A methionine on one helix of the target, an Hpt domain protein from Gammaproteobacteria, lay against a cluster of side chains from the starting design, a helical minibinder of 94 residues. All structures and outcomes here came from structure prediction, not measurement, and real binding may differ.

Target sequence: MSHIDTQLLQQYIDMLGLAGIEESVRAFHNVIPDYMEALETNLLAKDSGGFRKQAHKIKGACRSIGFKRLATEMEYFEKAPWSWPEVTQKVASWDSKYQEDRALLDTWLQQAGNG

Starting design: NDKKQEKEVKKLIKKLEILFEKYKKAKKEYKKVKKKSKKEGSSDEEKKKIKKLKKKIKQLENLILHQYELLKAFDDYEIVREFIKKFLKKMAEQ

In silico complex, binder last:
């Protein structure tokens, strides 16, 4: 799926087992609210440098467990010549994208574990 | 809360340690098979084993990189910063 890096997830399964990747995914879900809160704090303060640094951190976390679409959006926040109204709208819609992609990743792992 | 997150971070550290140990074992086995192959010549069976080990090593390198990048997201924790220093030295030795 273009949202999820299933090749990476399969490599994790091959080397660490399903339980291993599930633990890493859980760690991501446990910290992502705090990381998004920090991003939002930089947004509200209109601190471009801080916002871009936080986006870089979130991008790395997303990529590391296969959240490709979420990582691409964070790369945009990190590197693009965006405007504050534009990124305000995108940050406001983040949770919806996150829940969608989380469901896709969970479904793929469940199917891979059965196969 | 910080203690709950720290417990999860320790699990991530352990996973990277597991991947690194698998990596070291695969590299050691690769060197052994390659050294034997030079002395005795390569059979089809040994060529297949060398290819399989190369693939496994590359997969482990990729996973180590990704798990390392995830762990770096937690560098606010002292245990992460200290682990990363030691880990980079260990990787450089390989």
């Amino acid at each position: 799926m273009s949202h999820i890096d299933t090749q990476l997830l399969q490599q994790y399964i091959d080397m660490l087992g399903l339980a291993g990747i599930e633990e890493s995914v859980r760690a991501f879900h446990n910290v992502i609210p705090d990381y998004m809160e920090a991003l939002e704090t930089n947004l509200l303060a209109k601190d471009s440098g801080g916002f871009r640094k936080q986006a870089h951190k979130i991008k790395g976390a997303c990529r590391s467990i296969g959240f490709k679409r979420l990582a691409t959006e964070m790369e945009y926040f990190e590197k693009a010549p965006w405007s504050w109204p534009e990124v305000t709208q995108k940050v406001a819609s983040w949770d919806s994208k996150y829940q969608e992609d989380r469901a896709l990743l969970d479904t793929w792992l469940q199917q891979a574990g059965n196969g | 809360n910080d203690k709950k997150q720290e417990k999860e971070v320790k699990k991530l550290i352990k996973k990277l340690e597991i991947l690194f140990e698998k990596y070291k074992k695969a590299k050691k086995e690769y060197k052994k098979v390659k050294k034997k192959s030079k002395k005795e010549g390569s059979s089809d069976e040994e060529k297949k084993k060398i290819k399989k080990l190369k693939k496994k090593i590359k997969q482990l390198e990729n996973l180590i990189l990704h798990q390392y990048e995830l762990l770096k997201a937690f560098d606010d924790y002292e245990i992460v910063r200290e682990f990363i220093k030691k880990f980079l030295k260990k990787m450089a030795e390989q």

That methionine was Met15. The binder's first helix ran past target Leu16, Glu23 and Ala27, while its second stretched from target Gln11 and Met15 to Ser64 and Tyr35. Each new design was built on, and compared with, the best so far, called the working design.

## Design 1: L63N

For L63N, the prediction was much weaker binding than the working design's. Binder Leu63, in the second helix, had packed against target Gln11, Tyr12 and Met15. With asparagine, no reliable complex emerged. A short polar side chain probably could not replace leucine's nonpolar surface.

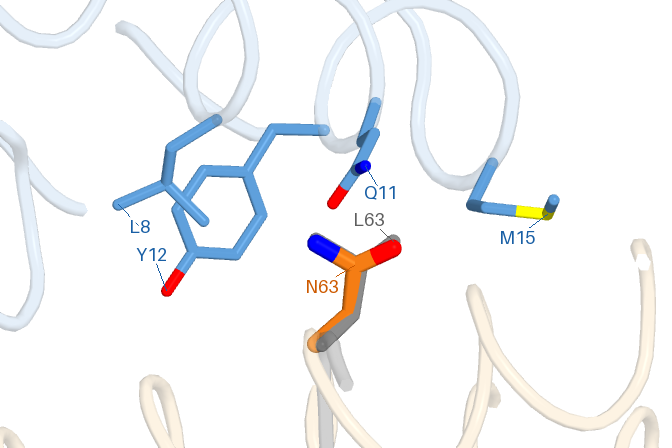
L63N beside target Leu8, Gln11, Tyr12 and Met15, with the old side chain gray, the new one orange and target residues blue. Throughout, dashed lines are the polar contacts of just the one model drawn; the description keeps to bonds found in a majority of the models.

## Design 2: N62S

The N62S variant seemed to have about the same predicted affinity as the working design. Binder Asn62 had hydrogen-bonded to target Gln11, which the shorter serine only grazed. That bond apparently contributed little.

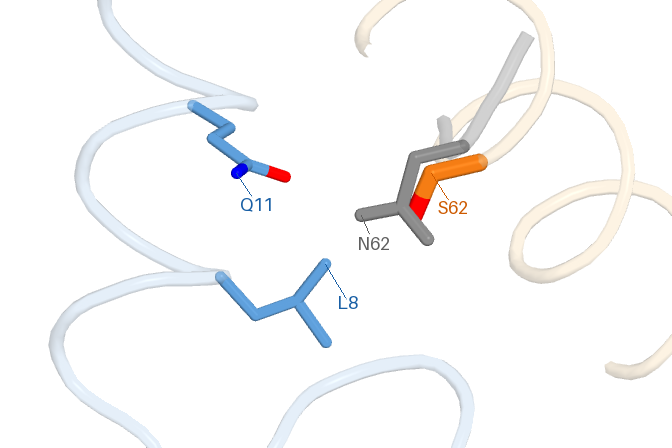
N62S with target Leu8 and Gln11.

## Design 3: A73D

Following A73D, computed affinity decreased. Binder Ala73, late in the second helix, had rested against target Tyr35 and formed a backbone hydrogen bond with it. Aspartate lost both interactions and merely brushed target His56, Lys57 and Gly60. New contacts from the binder's first helix to target Asn30 and Ser24 did not compensate. A small, uncharged side chain seemed better suited to lying against the ring.

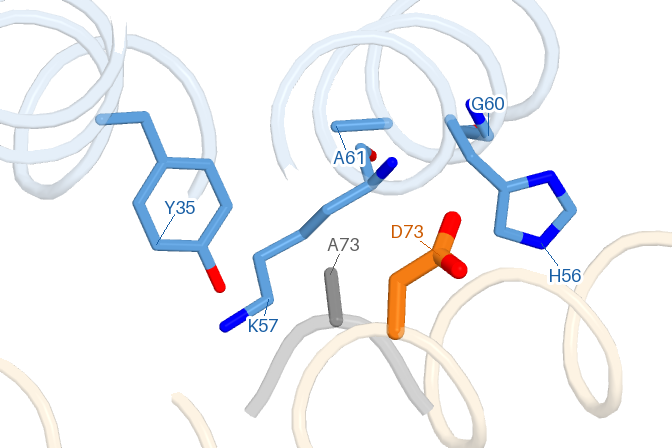
A73D with target Tyr35, His56, Lys57, Gly60 and Ala61.

## Design 4: E46R

E46R amounted to a neutral change in predicted binding. Neither glutamate nor arginine at this position in the binder's second helix made lasting contact with the target, which probably explains why the charge reversal went unnoticed.

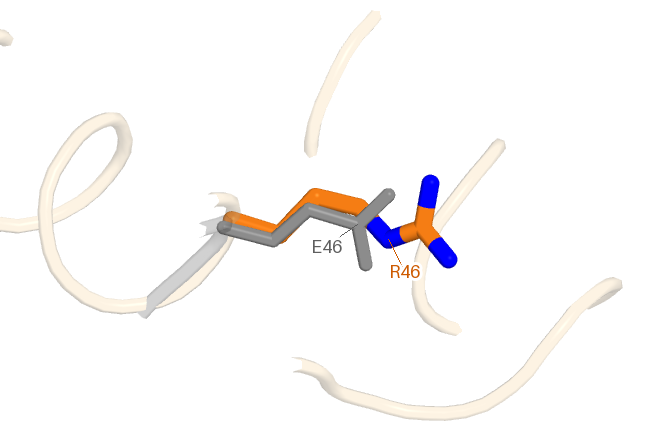
E46R, with the old binder laid onto the new pose and no target residue near enough to draw.

## Design 5: L63W

L63W was predicted to strongly disfavor complex formation. Binder Leu63's packing on target Gln11, Tyr12 and Met15 gave way to a model with no dependable placement of the binder. Tryptophan is hydrophobic but perhaps too bulky here, suggesting that fit mattered as well as polarity.

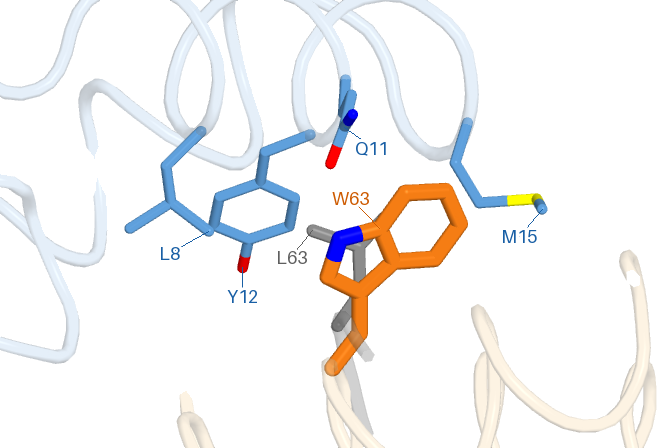
L63W with target Leu8, Gln11, Tyr12 and Met15.

## Design 6: L12F+L63A+F74M

The L12F+L63A+F74M variant was modelled as a far weaker binder than the working design. Binder Leu12 had packed on target Ser24 and Ala27, Leu63 on the patch around target Met15, and Phe74 on target Val31. With all three replaced, no convincing complex formed. Shrinking residue 63 was a plausible cause, but the substitutions could not be separated.

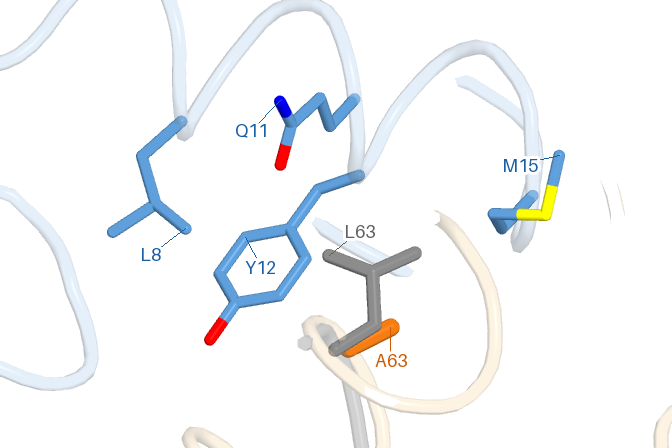
L63A with target Leu8, Gln11, Tyr12 and Met15.

## Design 7: L63H

For L63H, predicted binding was essentially unchanged. Histidine kept leucine's packing on target Gln11, Tyr12 and Met15, reached target Leu8 and hydrogen-bonded to Gln11. Other contacts came and went, with binder Asn62 losing its own bond to Gln11. A medium-sized ring could apparently fill the space that suited leucine, so some polarity was tolerable. Without a gain, Leu63 stayed.

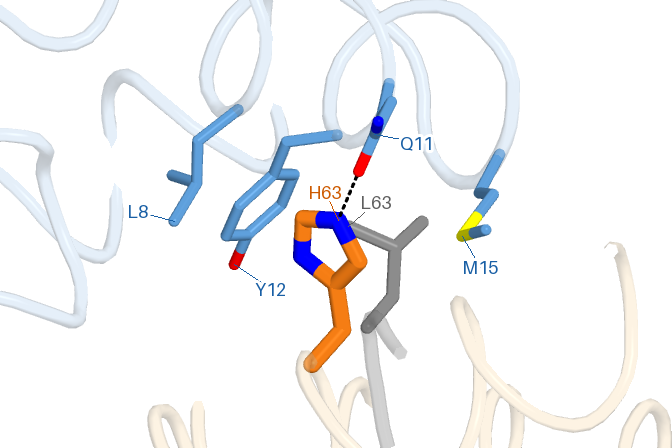
L63H with target Leu8, Gln11, Tyr12 and Met15.

## Design 8: E69D

The computed affinity of E69D appeared to match that of the working design. Binder Glu69 had only skimmed target Gly60, and aspartate skimmed Gly60 and Ser64. Shortening the side chain preserved the charge and had little packing to disturb.

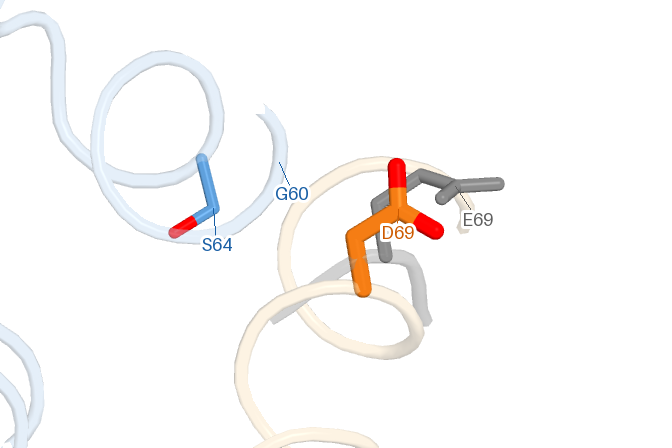
E69D with target Gly60 and Ser64.

## Design 9: Q5G+L12R+I18V

Predicted affinity fell following Q5G+L12R+I18V, all in the binder's first helix. Glycine gave up Gln5's packing on target Val31 and its hydrogen bond to target Asp34. Arginine left Leu12's place on target Ser24 and Ala27 to bond with target Ser64, while valine kept Ile18's contact with target Leu16. The binder shifted, and its Lys4 gained a salt bridge to Asp34. Lost packing or glycine's poor helix propensity might have been responsible, but neither was isolated.

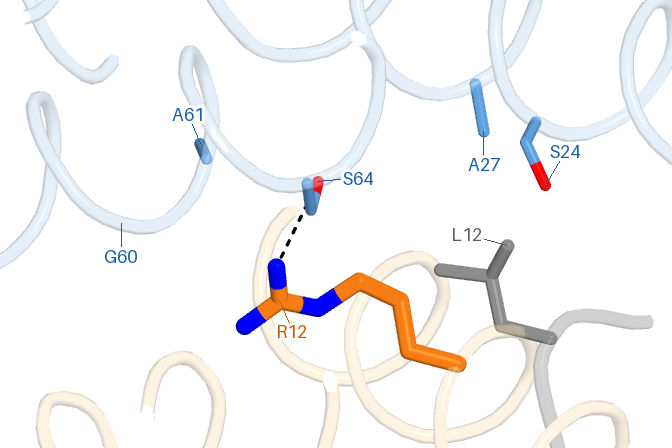
L12R with target Ser24, Ala27, Gly60, Ala61 and Ser64.

## Design 10: K11D+Q59M+N62D

K11D+Q59M+N62D came out as a setback for predicted binding. Binder Lys11 had sat near the positive target Arg26, but aspartate sat near the negative target Glu23, trading one like-charge pairing for another. Binder Met59 kept glutamine's packing on target Met15 and added target Gln11, while binder Asp62 lost the hydrogen bond to Gln11. Since N62S had shed that bond harmlessly, the added negative charges were a possible, though unproven, explanation.

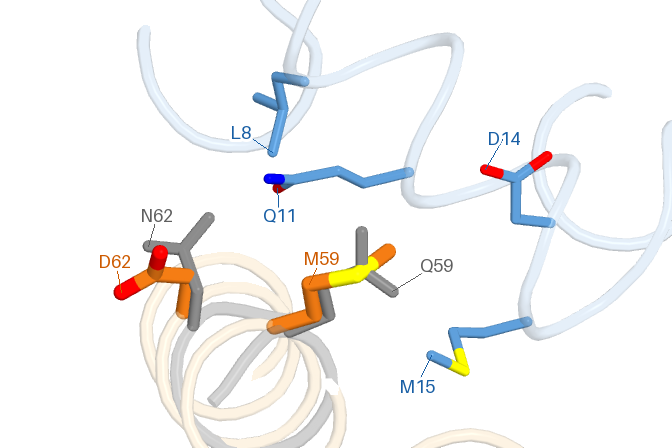
Q59M and N62D with target Leu8, Gln11, Asp14 and Met15.

## Design 11: Q59I

Q59I was predicted to favor complex formation. Binder Gln59, a helical turn from Leu63, had packed on target Met15, and isoleucine covered both Met15 and target Gln11. A branched hydrocarbon probably suited the methionine better than a polar amide did. Met59 had made the same contacts in a design that fared worse, but its companion substitutions clouded the comparison. Q59I entered the working design.

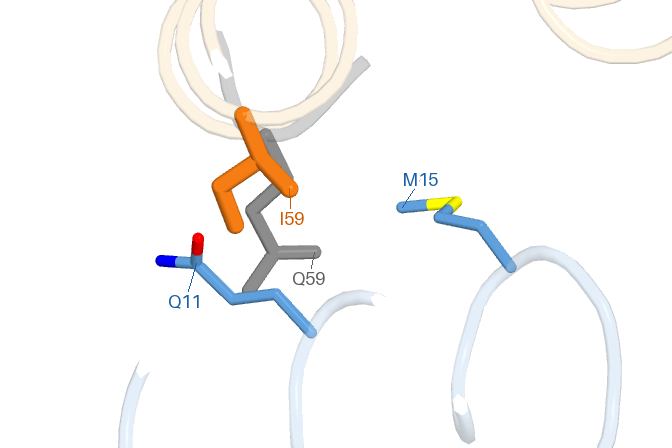
Q59I with target Gln11 and Met15.

## Design 12: K15N

Set against the working design, K15N was a stronger binder in the model. Binder Lys15, in the first helix, had packed on target Leu16, Gly20 and Glu23, with a salt bridge to Glu23. Asparagine kept the Leu16 contact and hydrogen-bonded to Glu23 and the backbone of Gly20. Glycine leaves its backbone accessible, and a compact amide may have used that better than a long, flexible lysine. Elsewhere, binder Lys11 settled against Glu23 and Asn62 lost its bond to target Gln11. K15N was carried forward.

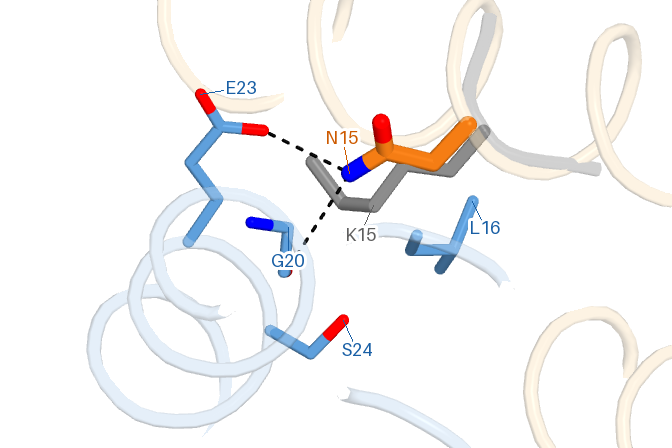
K15N with target Leu16, Gly20, Glu23 and Ser24.

## Design 13: L70M

For L70M, the model indicated weakened binding. In the working design, Leu70 of the second helix now packed on target Ser24 and Phe28. Methionine kept Phe28 but exchanged Ser24 for target Ser64. Both side chains are nonpolar, so leucine's branched shape probably fitted this spot better.

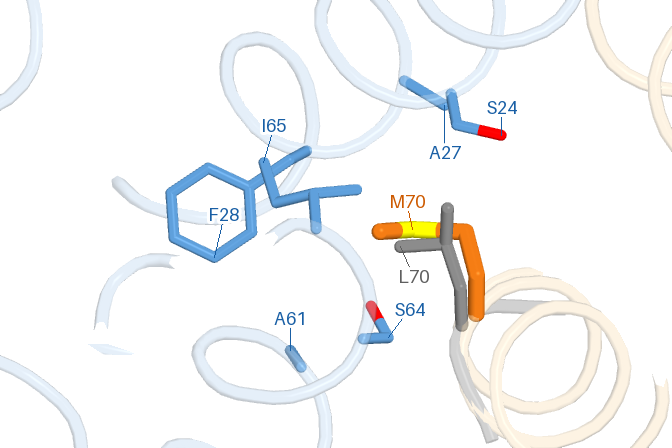
L70M with target Ser24, Ala27, Phe28, Ala61, Ser64 and Ile65.

## Design 14: K11T+L60F+K72F

The K11T+L60F+K72F variant appeared to have far lower predicted affinity than the working design. Binder Thr11 still packed on target Glu23 and removed the like-charge pairing with target Arg26. Binder Phe60 touched target Met15 as leucine had, and Phe72, like lysine, hardly reached target Tyr35. The first helix even gained contacts, including a salt bridge from Lys14 to Glu23. The contacts did not explain the drop.

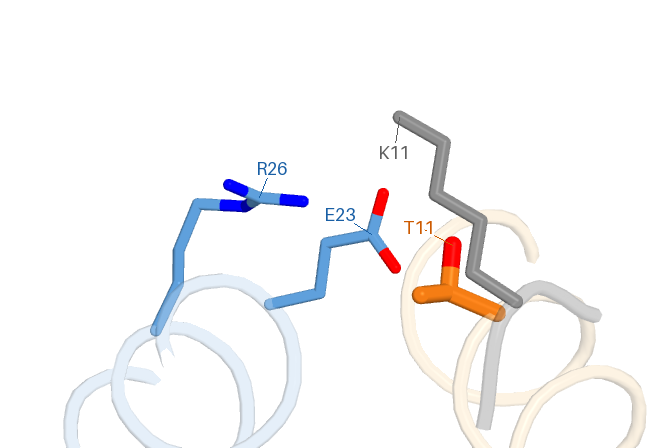
K11T with target Glu23 and Arg26.

## Design 15: L19M+K72S+F74L

Computed affinity dropped sharply following L19M+K72S+F74L. Binder Met19 kept leucine's contact with target Leu16, and Ser72 lost lysine's faint touch on target Tyr35. Binder Phe74 had covered target Ala27 and Val31, whereas leucine lay on Val31 and Tyr35. Binder Asp75 gained a salt bridge to target Lys57, to no avail. Losing the broad aromatic face may have mattered, though F74L was not tested alone.

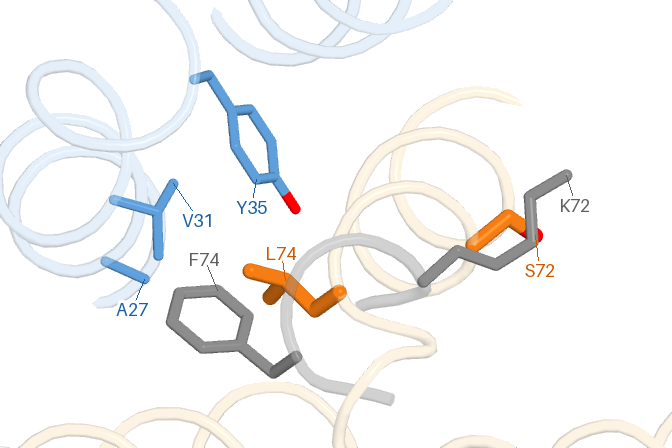
F74L and K72S with target Ala27, Val31 and Tyr35.

## Design 16: L60M

In sum, L60M was a predicted setback. Leucine and methionine at binder position 60 both packed on target Met15, so the contacts offered no explanation. Leucine may have fitted more snugly, which would also be consistent with the poor showing of the design containing L60F.

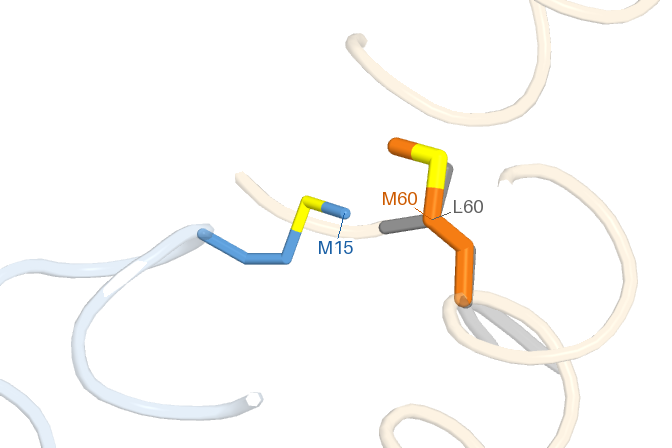
L60M with target Met15.

## Design 17: L12Y+I59R+L63M

L12Y+I59R+L63M was expected to hinder complex formation severely. Binder Leu12 had packed on target Ser24 and Ala27, while Ile59 and Leu63 had shared target Gln11 and Met15. The variant yielded no trustworthy arrangement of the two proteins. Added bulk at position 12, a charge beside Met15 or the loss of branching at position 63 could each have contributed.

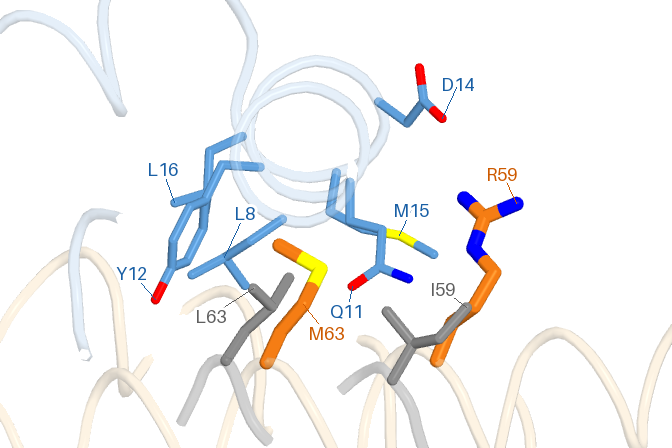
L63M and I59R with target Leu8, Gln11, Tyr12, Asp14, Met15 and Leu16.

## Design 18: E8Y+K56R+L63K

Beside the working design, E8Y+K56R+L63K was computed to be a weaker binder. Binder Glu8 had by now formed a salt bridge with target Arg26. Tyrosine instead packed among target Ala27, Phe28, Val31, Tyr35 and Ala61, the binder shifted, and its Leu12 left target Ser24 and Ala27. Binder Arg56 stayed on target Met15, but Lys63 lost that contact while keeping target Tyr12 and bonding to Gln11. The tyrosine's extensive packing apparently did not offset the combined losses.

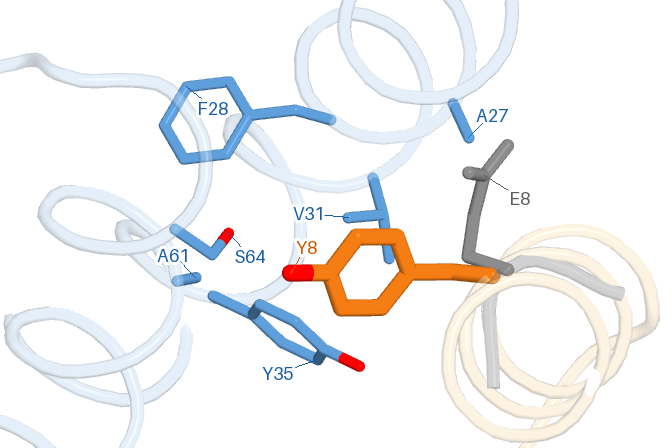
E8Y, with the old binder laid onto the new pose, near target Ala27, Phe28, Val31, Tyr35, Ala61 and Ser64.

## Design 19: V9A+H66R+K72L

For V9A+H66R+K72L, predicted binding improved. Binder position 9 had no persistent target contact before or after, and position 72 still only brushed target Tyr35. Binder His66 had packed on target Leu8, Arg63 and Ser64. Arginine kept Leu8 and Ser64 and hydrogen-bonded to the backbone of Arg63, as its long reach and donor-rich tip allow. Binder Asn15 switched a hydrogen bond from target Glu23 to Ser24, while binder Gln5 bonded to target Asp34 and Glu8 packed on target Ala27. H66R was the most direct interface change, but the credit could not be divided, and all three substitutions were kept.

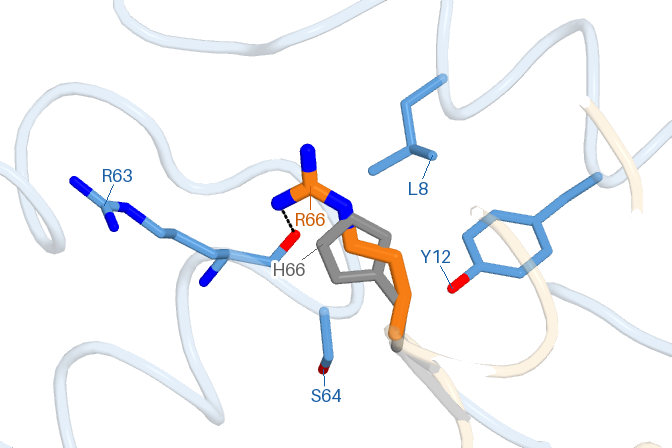
H66R with target Leu8, Tyr12, Arg63 and Ser64.

## What the target wants

The best design overall was the last, carrying V9A+K15N+Q59I+H66R+K72L. Its interface was confidently modelled, and its predicted binding was far better than that of the starting design.

Final design: NDKKQEKEAKKLIKNLEILFEKYKKAKKEYKKVKKKSKKEGSSDEEKKKIKKLKKKIKILENLILRQYELLLAFDDYEIVREFIKKFLKKMAEQ

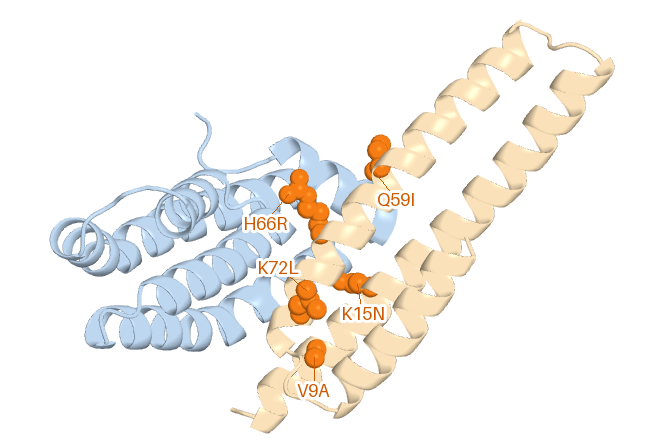
The whole final complex, with the target pale blue, the binder pale orange and side chains differing from the start as orange spheres.

The predictions favored branched hydrophobic side chains over target Gln11, Tyr12 and Met15: binder Ile59, Leu60 and Leu63, with histidine an acceptable alternative at 63. Further along, they favored Leu70 against target Phe28 and the small Ala73 against target Tyr35. Binder Leu12 on target Ser24 and Ala27, and Phe74 on Ala27 and Val31, also seemed worth keeping, although they were only changed in combination.

Among polar residues, the predictions favored hydrogen bond donors able to reach the target's backbone: binder Asn15 at Gly20 and, less certainly, Arg66 at Arg63. Binder positions 46, 62 and 69 tolerated the substitutions made there singly.

The predictions argued against asparagine or tryptophan at binder position 63, methionine in place of leucine at 60 or 70, and aspartate at 73. Extra contacts and salt bridges did not by themselves signal better predicted binding, which seemed to depend more on side chains of the proper size and shape.